# Antibody mutations at the surface of a bacterial DUF1330 protein

The target is a bacterial protein containing a DUF1330 domain. Its site combines a helical surface, neighbouring strands and a loop. The binder is an antibody Fv with a heavy chain (HC) and a light chain (LC). Structures and outcomes alike come from computation, and nothing here is measured.

Target sequence: MKGYWIAQSDVKDEAGHALYVKAAVEYLKRQGAKTLVVYRGRYEVVEGAPRSRQLVQEFPDYETALAAYHSEEYREIRKLRADTADVDLVIVEGVAPLL

Starting design: VH: QVQLQQSGPGLVKPSGTLSLTCAVSGASIYEFGLWSWVRQSPGRGLEWIGGIDVFGQTTYSPSLKSRVTMSVDQPKNQFSLHLTSVTAADTAVYYCARFADYKDYWGQGTLVTVSS VL: DIQLTQSPSSLSVSVGDRVTITCRASQAIYNYLAWYQQKPGKAPKLLLYATSNLQSGVPSRFSGSGSGTDFTLTISSLQPEDFATYYCQHYSYEYFFGGGTKVEIK

Folding the sequences together gives this model.
């Protein structure tokens, strides 16, 4: 089963946050991540008060997605966004496609 | 302040390749968004050609996708357009742009003429 | 593909006039509609996004409305600096522009 990072963020410091993005892009590619949602596209807030930016990354499996977040390398990369954005992130397992 | 500075030849022969580069200053190309090319021909208005995101994923206009490629040169903070097999119909002013959230950056525009 | 049809293609108007420009989409696009202003020799400038939200720094005389397939840009009292061409744009994973509306001073 595929694994997913599902993130919502509000960026407070674009220039500072770009340092995180540079490191994270390189790192996530090495972890086998495939970006499904990352650029300005259609979205609509239909309920609740979500953050303004949505990110979805797909990993080969849930264990890979989970390990990517908890690695020492990502812990150091995450520090680059500590003061530049407010982030909600969940890591979930996908399901097999139904018929 | 953010500036998108375009460069590339203004004249291309039919069946050749149109190539343009956009240099970004005052912002990092690692900013979230879609780094895009838009063209404008006399009488046809604006047409989005395609874009590339910070992860290198491309989305191209369906009508042009067989002839277009885009790339990012991250160390130089630049992104580029290549359009192959051009005809007179590809004569236009070409803009680079970055579309993100509720913020745009736009280049100055480059007239590219396809002529013998 | 989504087609955006703007009307009228041009207007001749006076300073102080109320200006209304329409944009019709070939299929429902909800509120994913932006308006751009372009002056000769310049890149387009974003005025409104999500149908009715003003971009930062855009005067309040600009407003947008509509839903589904029918959208309107209104300039409540035209100023000399509003002489320009206006484009609607639908944005998704692909981007589509209307044909433009040229606003000329009478």
């Amino acid at each position: 089963m595929k694994g997913y990072w599902i993130a919502q963020s509000d960026v407070k410091d674009e220039a500072g946050h770009a340092l995180y993005v540079k490191a994270a892009v390189e790192y996530l590619k090495r972890q086998g991540a495939k970006t499904l949602v990352v650029y300005r596209g259609r979205y609509e807030v239909v309920e609740g008060a979500p953050r303004s930016r949505q990110l979805v990354q797909e990993f080969p499996d849930y264990e890979t997605a989970l390990a990517a977040y908890h690695s020492e390398e990502y812990r150091e990369i995450r520090k680059l966004r500590a003061d530049t954005a407010d982030v909600d992130l969940v890591i979930v397992e996908g399901v097999a496609p139904l018929l | 302040q953010v500036q998108l500075q375009q460069s590339g030849p203004g004249l291309v022969k039919p069946s050749g390749t149109l190539s343009l580069t956009c240099a970004v200053s005052g912002a990092s190309i690692y900013e979230f968004g879609l780094w895009s090319w838009v063209r404008q021909s006399p009488g046809r208005g604006l047409e989005w050609i395609g874009g590339i995101d910070v992860f290198g994923q491309t989305t191209y206009s369906p009508s042009l996708k067989s002839r277009v490629t885009m790339s990012v040169d991250q160390p130089k903070n630049q992104f580029s357009l290549h359009l192959t097999s051009v005809t007179a119909a590809d004569t236009a002013v070409y803009y680079c742009a970055r579309f993100a959230d509720y913020k745009d950056y736009w280049g100055q525009g480059t007239l590219v003429t396809v002529s013998s | 593909d989504i087609q955006l049809t703007q009307s009228p293609s041009s207007l001749s108007v006076s300073v102080g006039d109320r200006v209304t420009i329409t944009c019709r989409a070939s299929q429902a696009i909800y509120n994913y509609l932006a308006w751009y202003q372009q002056k000769p020799g310049k890149a387009p400038k974003l005025l409104l996004y999500a149908t009715s939200n003003l971009q930062s720094g855009v005067p309040s005389r600009f407003s947008g409305s509509g839903s589904g397939t029918d959208f309107t840009l209104t300039i409540s009292s035209l100023q000399p600096e509003d002489f320009a061409t206006y484009y609607c744009q639908h944005y998704s994973y692909e981007y589509f522009f209307g044909g433009g509306t040229k606003v000329e001073i009478k």

Numbering is sequential along each chain, and residues without an HC or LC prefix belong to the target. Initially, HC Tyr30 lies against helical Ala18, Val21 and Lys22, HC Phe32 meets loop Tyr39 and strand Arg53, and HC Phe55 covers Val25, Thr35 and Val38. LC Tyr32 and LC Ser92 rest on Arg42 in the loop. Each round mutates the baseline, the best design so far, and is compared with it.

1. Together, HC Y30F and LC E94Y are predicted to boost binding. Without the hydroxyl, HC Phe30 in CDR-H1 keeps its helical contacts and adds Val25, a plausible fit for a nonpolar ring. LC position 94 has no persistent contact before or after, while HC Asp53 gains a salt bridge to Arg40. Neither mutation can be credited alone, and both enter the baseline.

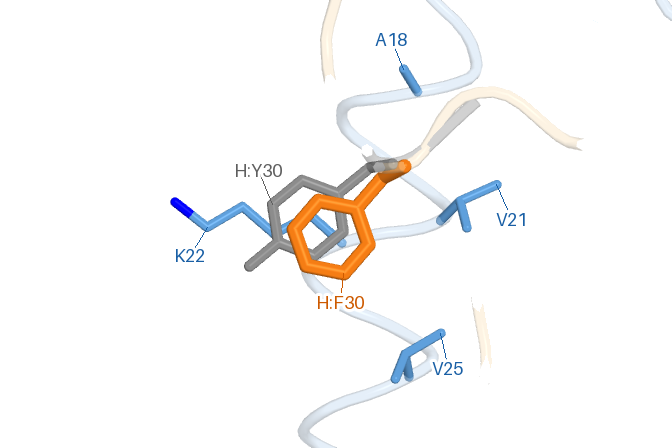
HC Y30F beside Ala18, Val21, Lys22 and Val25, with the old side chain gray, the new one orange and target residues blue. Here and below, any dashes link polar atoms that lie close in one sampled model; only those that persist from model to model count as bonds in the text.

2. With HC F30Y and HC D53Y, predicted affinity falls sharply, and no reliable pose emerges. Tyrosine cannot retain the salt bridge that HC Asp53, in CDR-H2, makes with Arg40. Since the starting design accommodates HC Tyr30, suspicion leans toward HC Tyr53, although its effect is not isolated. The baseline stands.

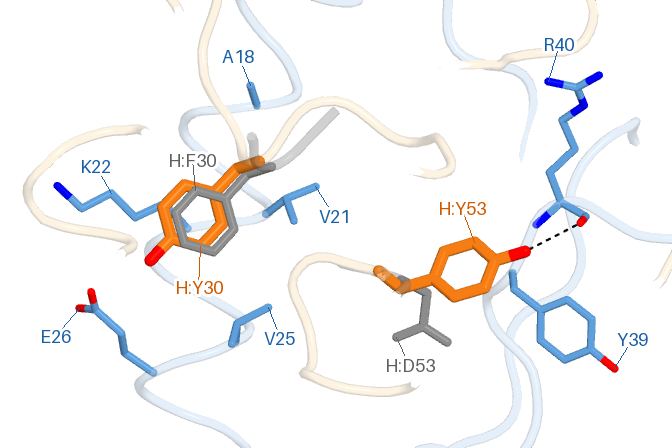
HC F30Y and HC D53Y with Val21, Val25, Tyr39 and Arg40.

3. The combination of HC D53F, HC G56E and HC Q57D comes out far ahead in the prediction. HC Phe53 trades the salt bridge for packing along Val38, Tyr39 and Arg40, whose side chains all offer carbon surface to a ring. HC Asp57 gives up the glutamine's contact with Thr35, and HC Glu56, like the glycine, has no stable partner.

The pose also shifts. HC Phe55 gains Tyr39 and a backbone hydrogen bond to Thr35, LC Tyr93 gains a backbone hydrogen bond to Arg40, and HC Phe32 leaves Val21 and Leu55. Better seating on the loop may explain the gain, and all three mutations are carried forward.

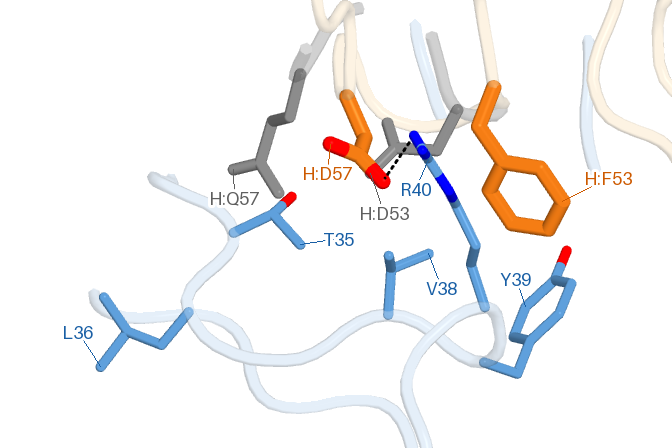
HC D53F and HC Q57D near Thr35, Val38, Tyr39 and Arg40.

4. HC F32R with HC L34Y, both in CDR-H1, is strongly disfavored by the calculation. HC Arg32 still meets Tyr39 but lacks the phenylalanine's packing on Arg53 and backbone hydrogen bond to Glu14. HC Tyr34 only grazes Arg40, on which the leucine rested, and LC Tyr93 stops packing there too. A positive charge may be poorly suited to this arginine-rich region. Neither mutation is kept.

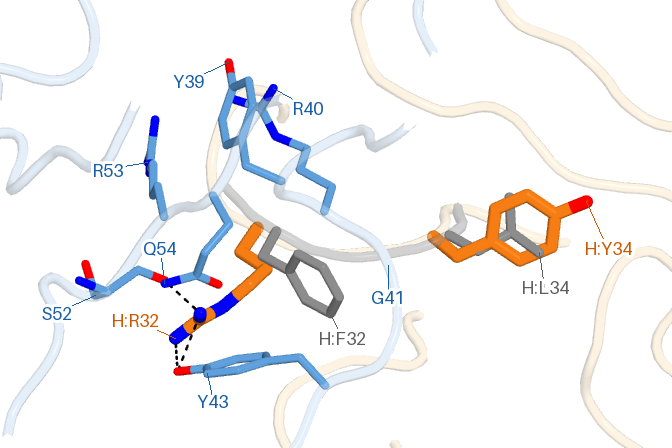
HC F32R and HC L34Y near Tyr39, Arg40 and Arg53, with the old binder superposed on the new pose.

5. Introducing HC F30L, HC F32L and HC D57L is predicted to weaken binding greatly, and the variant is set aside. It cannot be placed with confidence. Leucine preserves hydrophobicity but lacks the flat faces that the two rings present to the helix and to Tyr39 and Arg53, so shape may matter. The replaced HC Asp57 has no regular contact.

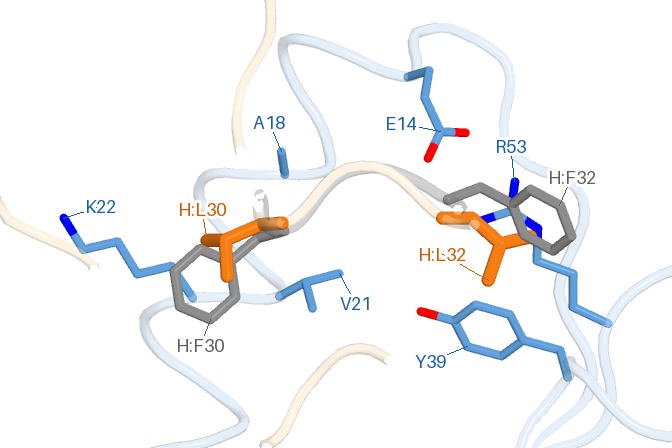
HC F32L and HC F30L overlaid on the earlier pose, with Ala18, Val21, Lys22, Tyr39 and Arg53.

6. Predicted affinity falls steeply after HC T59Q and LC Y93M. The longer HC Gln59 fails to reproduce the threonine's hydrogen bond to Arg40. In CDR-L3, LC Met93 preserves the backbone hydrogen bond to that arginine but loses the ring's packing, and HC Phe55 separates from Leu55. A looser hold on Arg40 is a likely cost, and the baseline is unchanged.

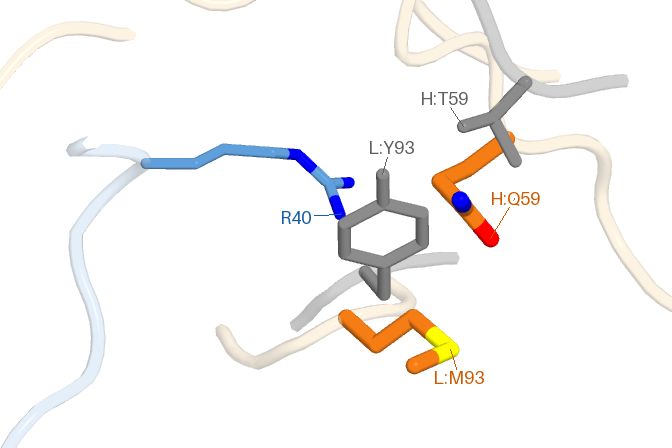
LC Y93M and HC T59Q around Arg40.

7. The variant carrying HC F53N, HC D104E and LC Y93G comes out far behind in the prediction and is dropped. Its pose is uncertain. Small, polar asparagine and side-chain-free glycine replace two rings that pack on Arg40, which probably matters more than lengthening HC Asp104, a CDR-H3 residue with no lasting target contact.

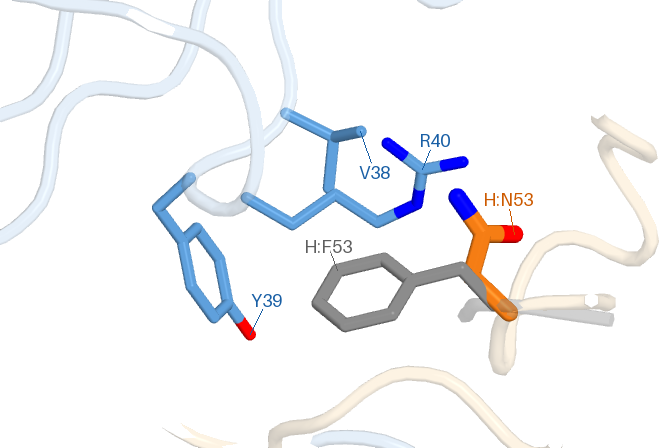
HC F53N with Val38, Tyr39 and Arg40.

8. HC L34E, HC D57Y and LC Y32T are predicted to diminish binding substantially. HC Glu34 adds a salt bridge to Arg40, HC Tyr57 reaches Val38, and HC Asp101 pairs with Arg53. However, the small LC Thr32 leaves Arg42, HC Phe32 and HC Phe55 lose their backbone hydrogen bonds, and HC Phe55 loses Tyr39. HC Glu31 also approaches the like-charged Glu14. The new contacts apparently cannot compensate, so the baseline remains.

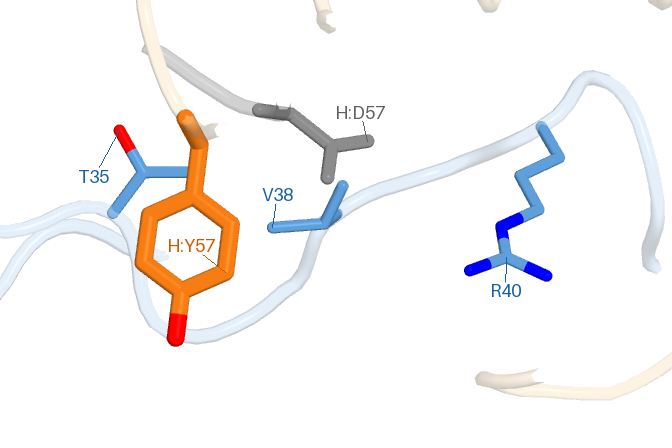
HC D57Y near Thr35, Val38 and Arg40.

9. The calculation heavily disfavors HC S28I with HC D57W. HC Ile28 packs on Ala18, which the serine only brushes, and HC Trp57 makes a new contact with Arg40. Yet HC Glu31 and HC Phe32 lose their contacts with Glu14, and HC Val54 leaves Val21. The added bulk may displace the antibody from the helix. Both mutations are discarded.

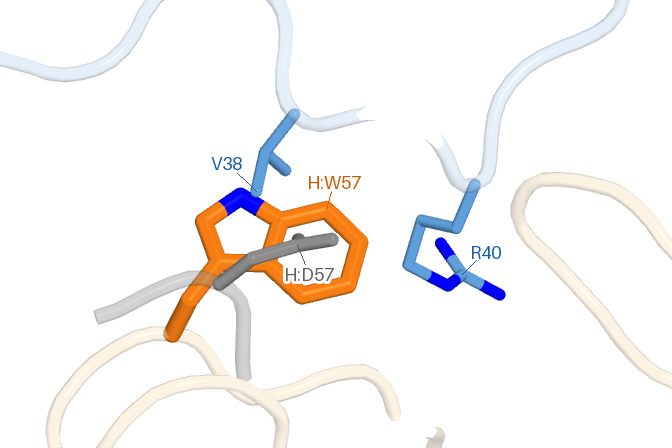
HC D57W beside Val38 and Arg40.

10. Pairing HC F53W with LC Y94F is predicted to weaken binding markedly, and the pair is not retained. Tryptophan covers the same Val38, Tyr39 and Arg40 as phenylalanine, and LC position 94 still has no consistent partner. The backbone hydrogen bond from HC Phe32 to Glu14 disappears. The larger ring may disturb the fit, but the contacts hardly explain so large a decline.

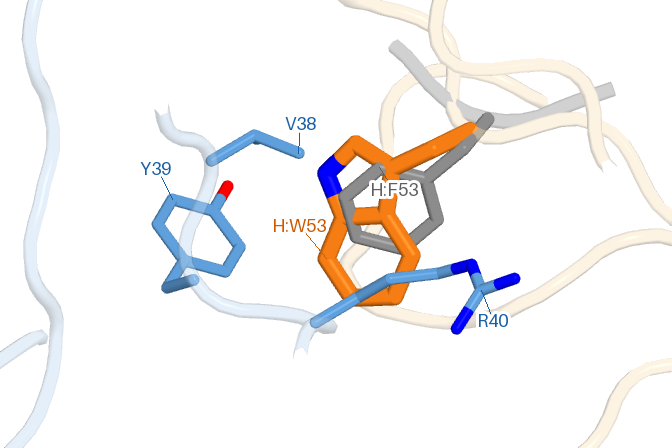
HC F53W against Val38, Tyr39 and Arg40.

11. With HC F32V and HC L34I, the design comes out far behind in the prediction. HC Val32 keeps the phenylalanine's partners, but HC Ile34 scarcely reaches Arg40. HC Thr59 and LC Tyr93 lose their hydrogen bonds to that arginine, HC Phe55 leaves Tyr39, and HC Glu31 nears Glu14. These β-branched side chains may alter how the loop is held, despite new contacts from HC Asp101 to Gly41 and LC Tyr30 to Glu44. The baseline holds.

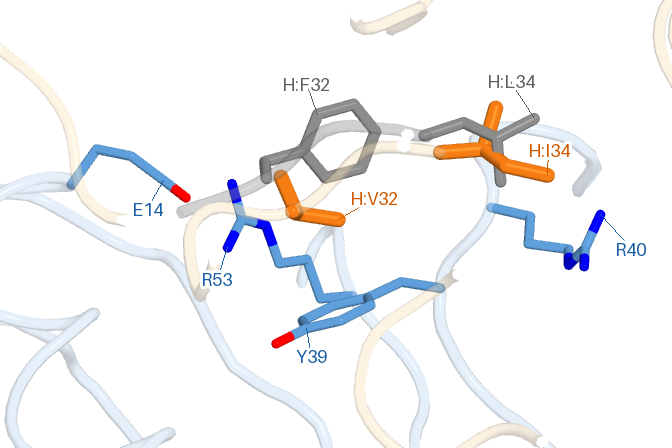
HC F32V and HC L34I with Glu14, Tyr39, Arg40 and Arg53.

12. HC F53I and HC D57A are predicted to diminish binding severely and are not adopted. Isoleucine retains Val38 and Arg40 but misses Tyr39, while HC position 57 remains unengaged. HC Phe32 and HC Phe55 lose their backbone hydrogen bonds, and HC Val54 leaves Val21. HC Phe32 gains Arg40, and HC Asp101 bridges to Arg53, though close to like-charged Glu14. A ring spanning the loop may be what keeps the neighbouring contacts aligned.

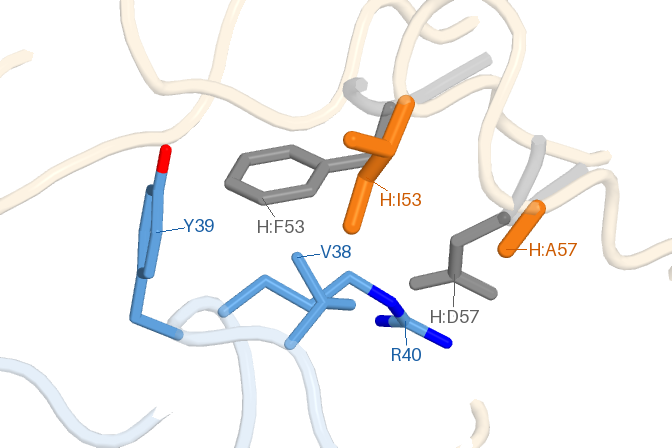
HC F53I and HC D57A near Val38, Tyr39 and Arg40.

13. Under HC F30L and HC F53L, predicted affinity falls far below that of the baseline, which stays in place. No dependable pose is found. One ring is removed from the helix and another from the loop, again suggesting that hydrophobicity alone is insufficient, although the two effects cannot be separated.

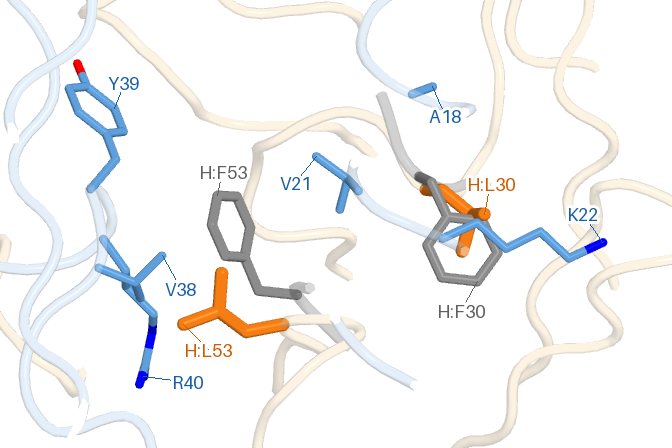
HC F30L and HC F53L with Ala18, Val21, Lys22, Val38, Tyr39 and Arg40.

14. HC S28A, HC F30N and HC F55R are strongly disfavored by the calculation and go no further. The complex has no well-defined arrangement. HC Ser28 contributes little contact, but HC Phe55 covers Val21, Val25, Tyr39 and Leu55. Putting a charge on that largely nonpolar patch, and a small amide in place of HC Phe30, probably undermines the hydrophobic packing.

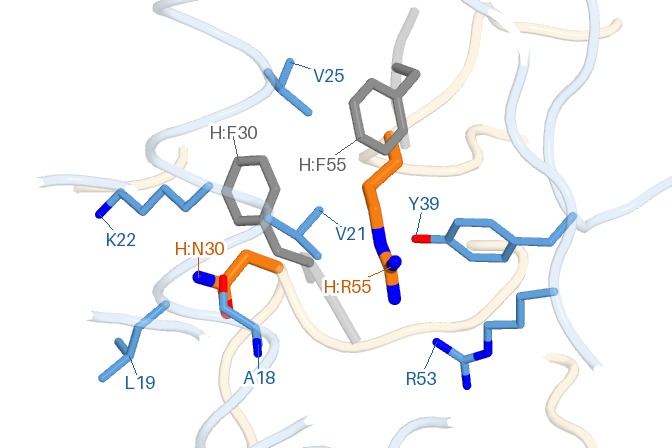
HC F55R and HC F30N overlaid on the earlier pose, with Ala18, Val21, Lys22, Val25 and Tyr39.

15. HC Y102K together with LC S92N is predicted to strengthen binding. In CDR-L3, LC Ser92 only skims Arg40 and Arg42, whereas the longer asparagine packs on Arg42. HC position 102, in CDR-H3, has no sustained contact as tyrosine or lysine. The added reach is a plausible explanation, though it is not tested alone. Both mutations join the baseline.

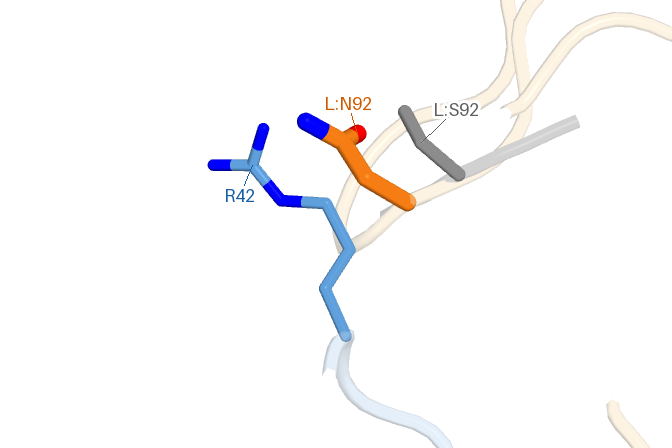
LC S92N beside Arg42.

16. Combining HC F30V with LC Y93D is predicted to weaken binding greatly, and no convincing pose results. Valine offers less surface to Ala18, Val21 and Lys22. Aspartate complements the charge of Arg40 but probably cannot replace the tyrosine's packing. The baseline is retained.

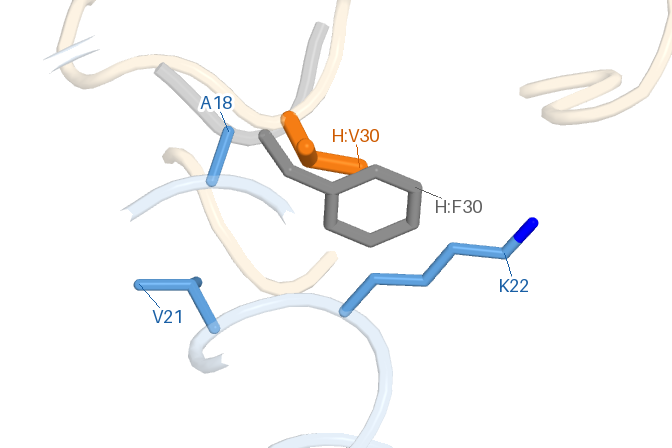
HC F30V overlaid on the earlier pose, with Ala18, Val21 and Lys22.

The best design is that of round 15, which comes out far ahead of the start in the prediction and has a confidently modelled interface. It carries HC Y30F, D53F, G56E, Q57D and Y102K, with LC S92N and E94Y. In this model, HC Glu56 also forms a salt bridge with Arg40.

Final design: VH: QVQLQQSGPGLVKPSGTLSLTCAVSGASIFEFGLWSWVRQSPGRGLEWIGGIFVFEDTTYSPSLKSRVTMSVDQPKNQFSLHLTSVTAADTAVYYCARFADKKDYWGQGTLVTVSS VL: DIQLTQSPSSLSVSVGDRVTITCRASQAIYNYLAWYQQKPGKAPKLLLYATSNLQSGVPSRFSGSGSGTDFTLTISSLQPEDFATYYCQHYNYYYFFGGGTKVEIK

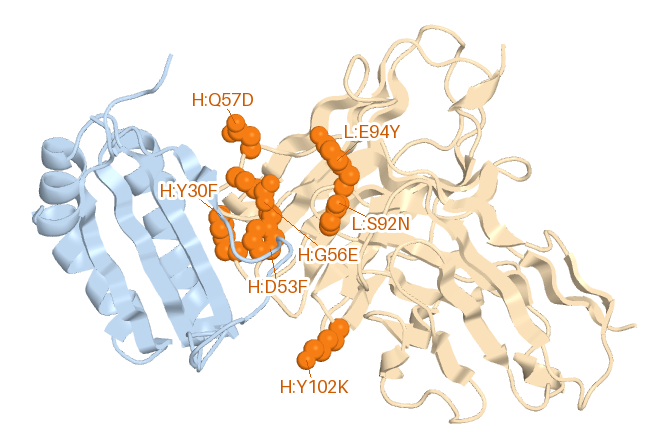
The whole final complex, with the target pale blue, the binder pale orange and side chains that differ from the start as orange spheres.

Although no mutation is tested singly, the predictions favor phenylalanine at four positions: HC 30 on the helix, HC 32 against Tyr39 and Arg53, HC 53 along Val38 to Arg40, and HC 55 over the nonpolar patch around Val21, Val25 and Leu55. They favor surrounding Arg40 with packing from HC Leu34 and LC Tyr93, a hydrogen bond from HC Thr59 and the charge of HC Glu56, while LC Tyr32 and LC Asn92 cover Arg42.

The predictions argue against exchanging these rings for aliphatic or polar side chains, enlarging HC Phe53, or adding bulk at HC 57. They also disfavor new contacts, even salt bridges, that come at the expense of the backbone hydrogen bonds to Glu14, Thr35 and Arg40.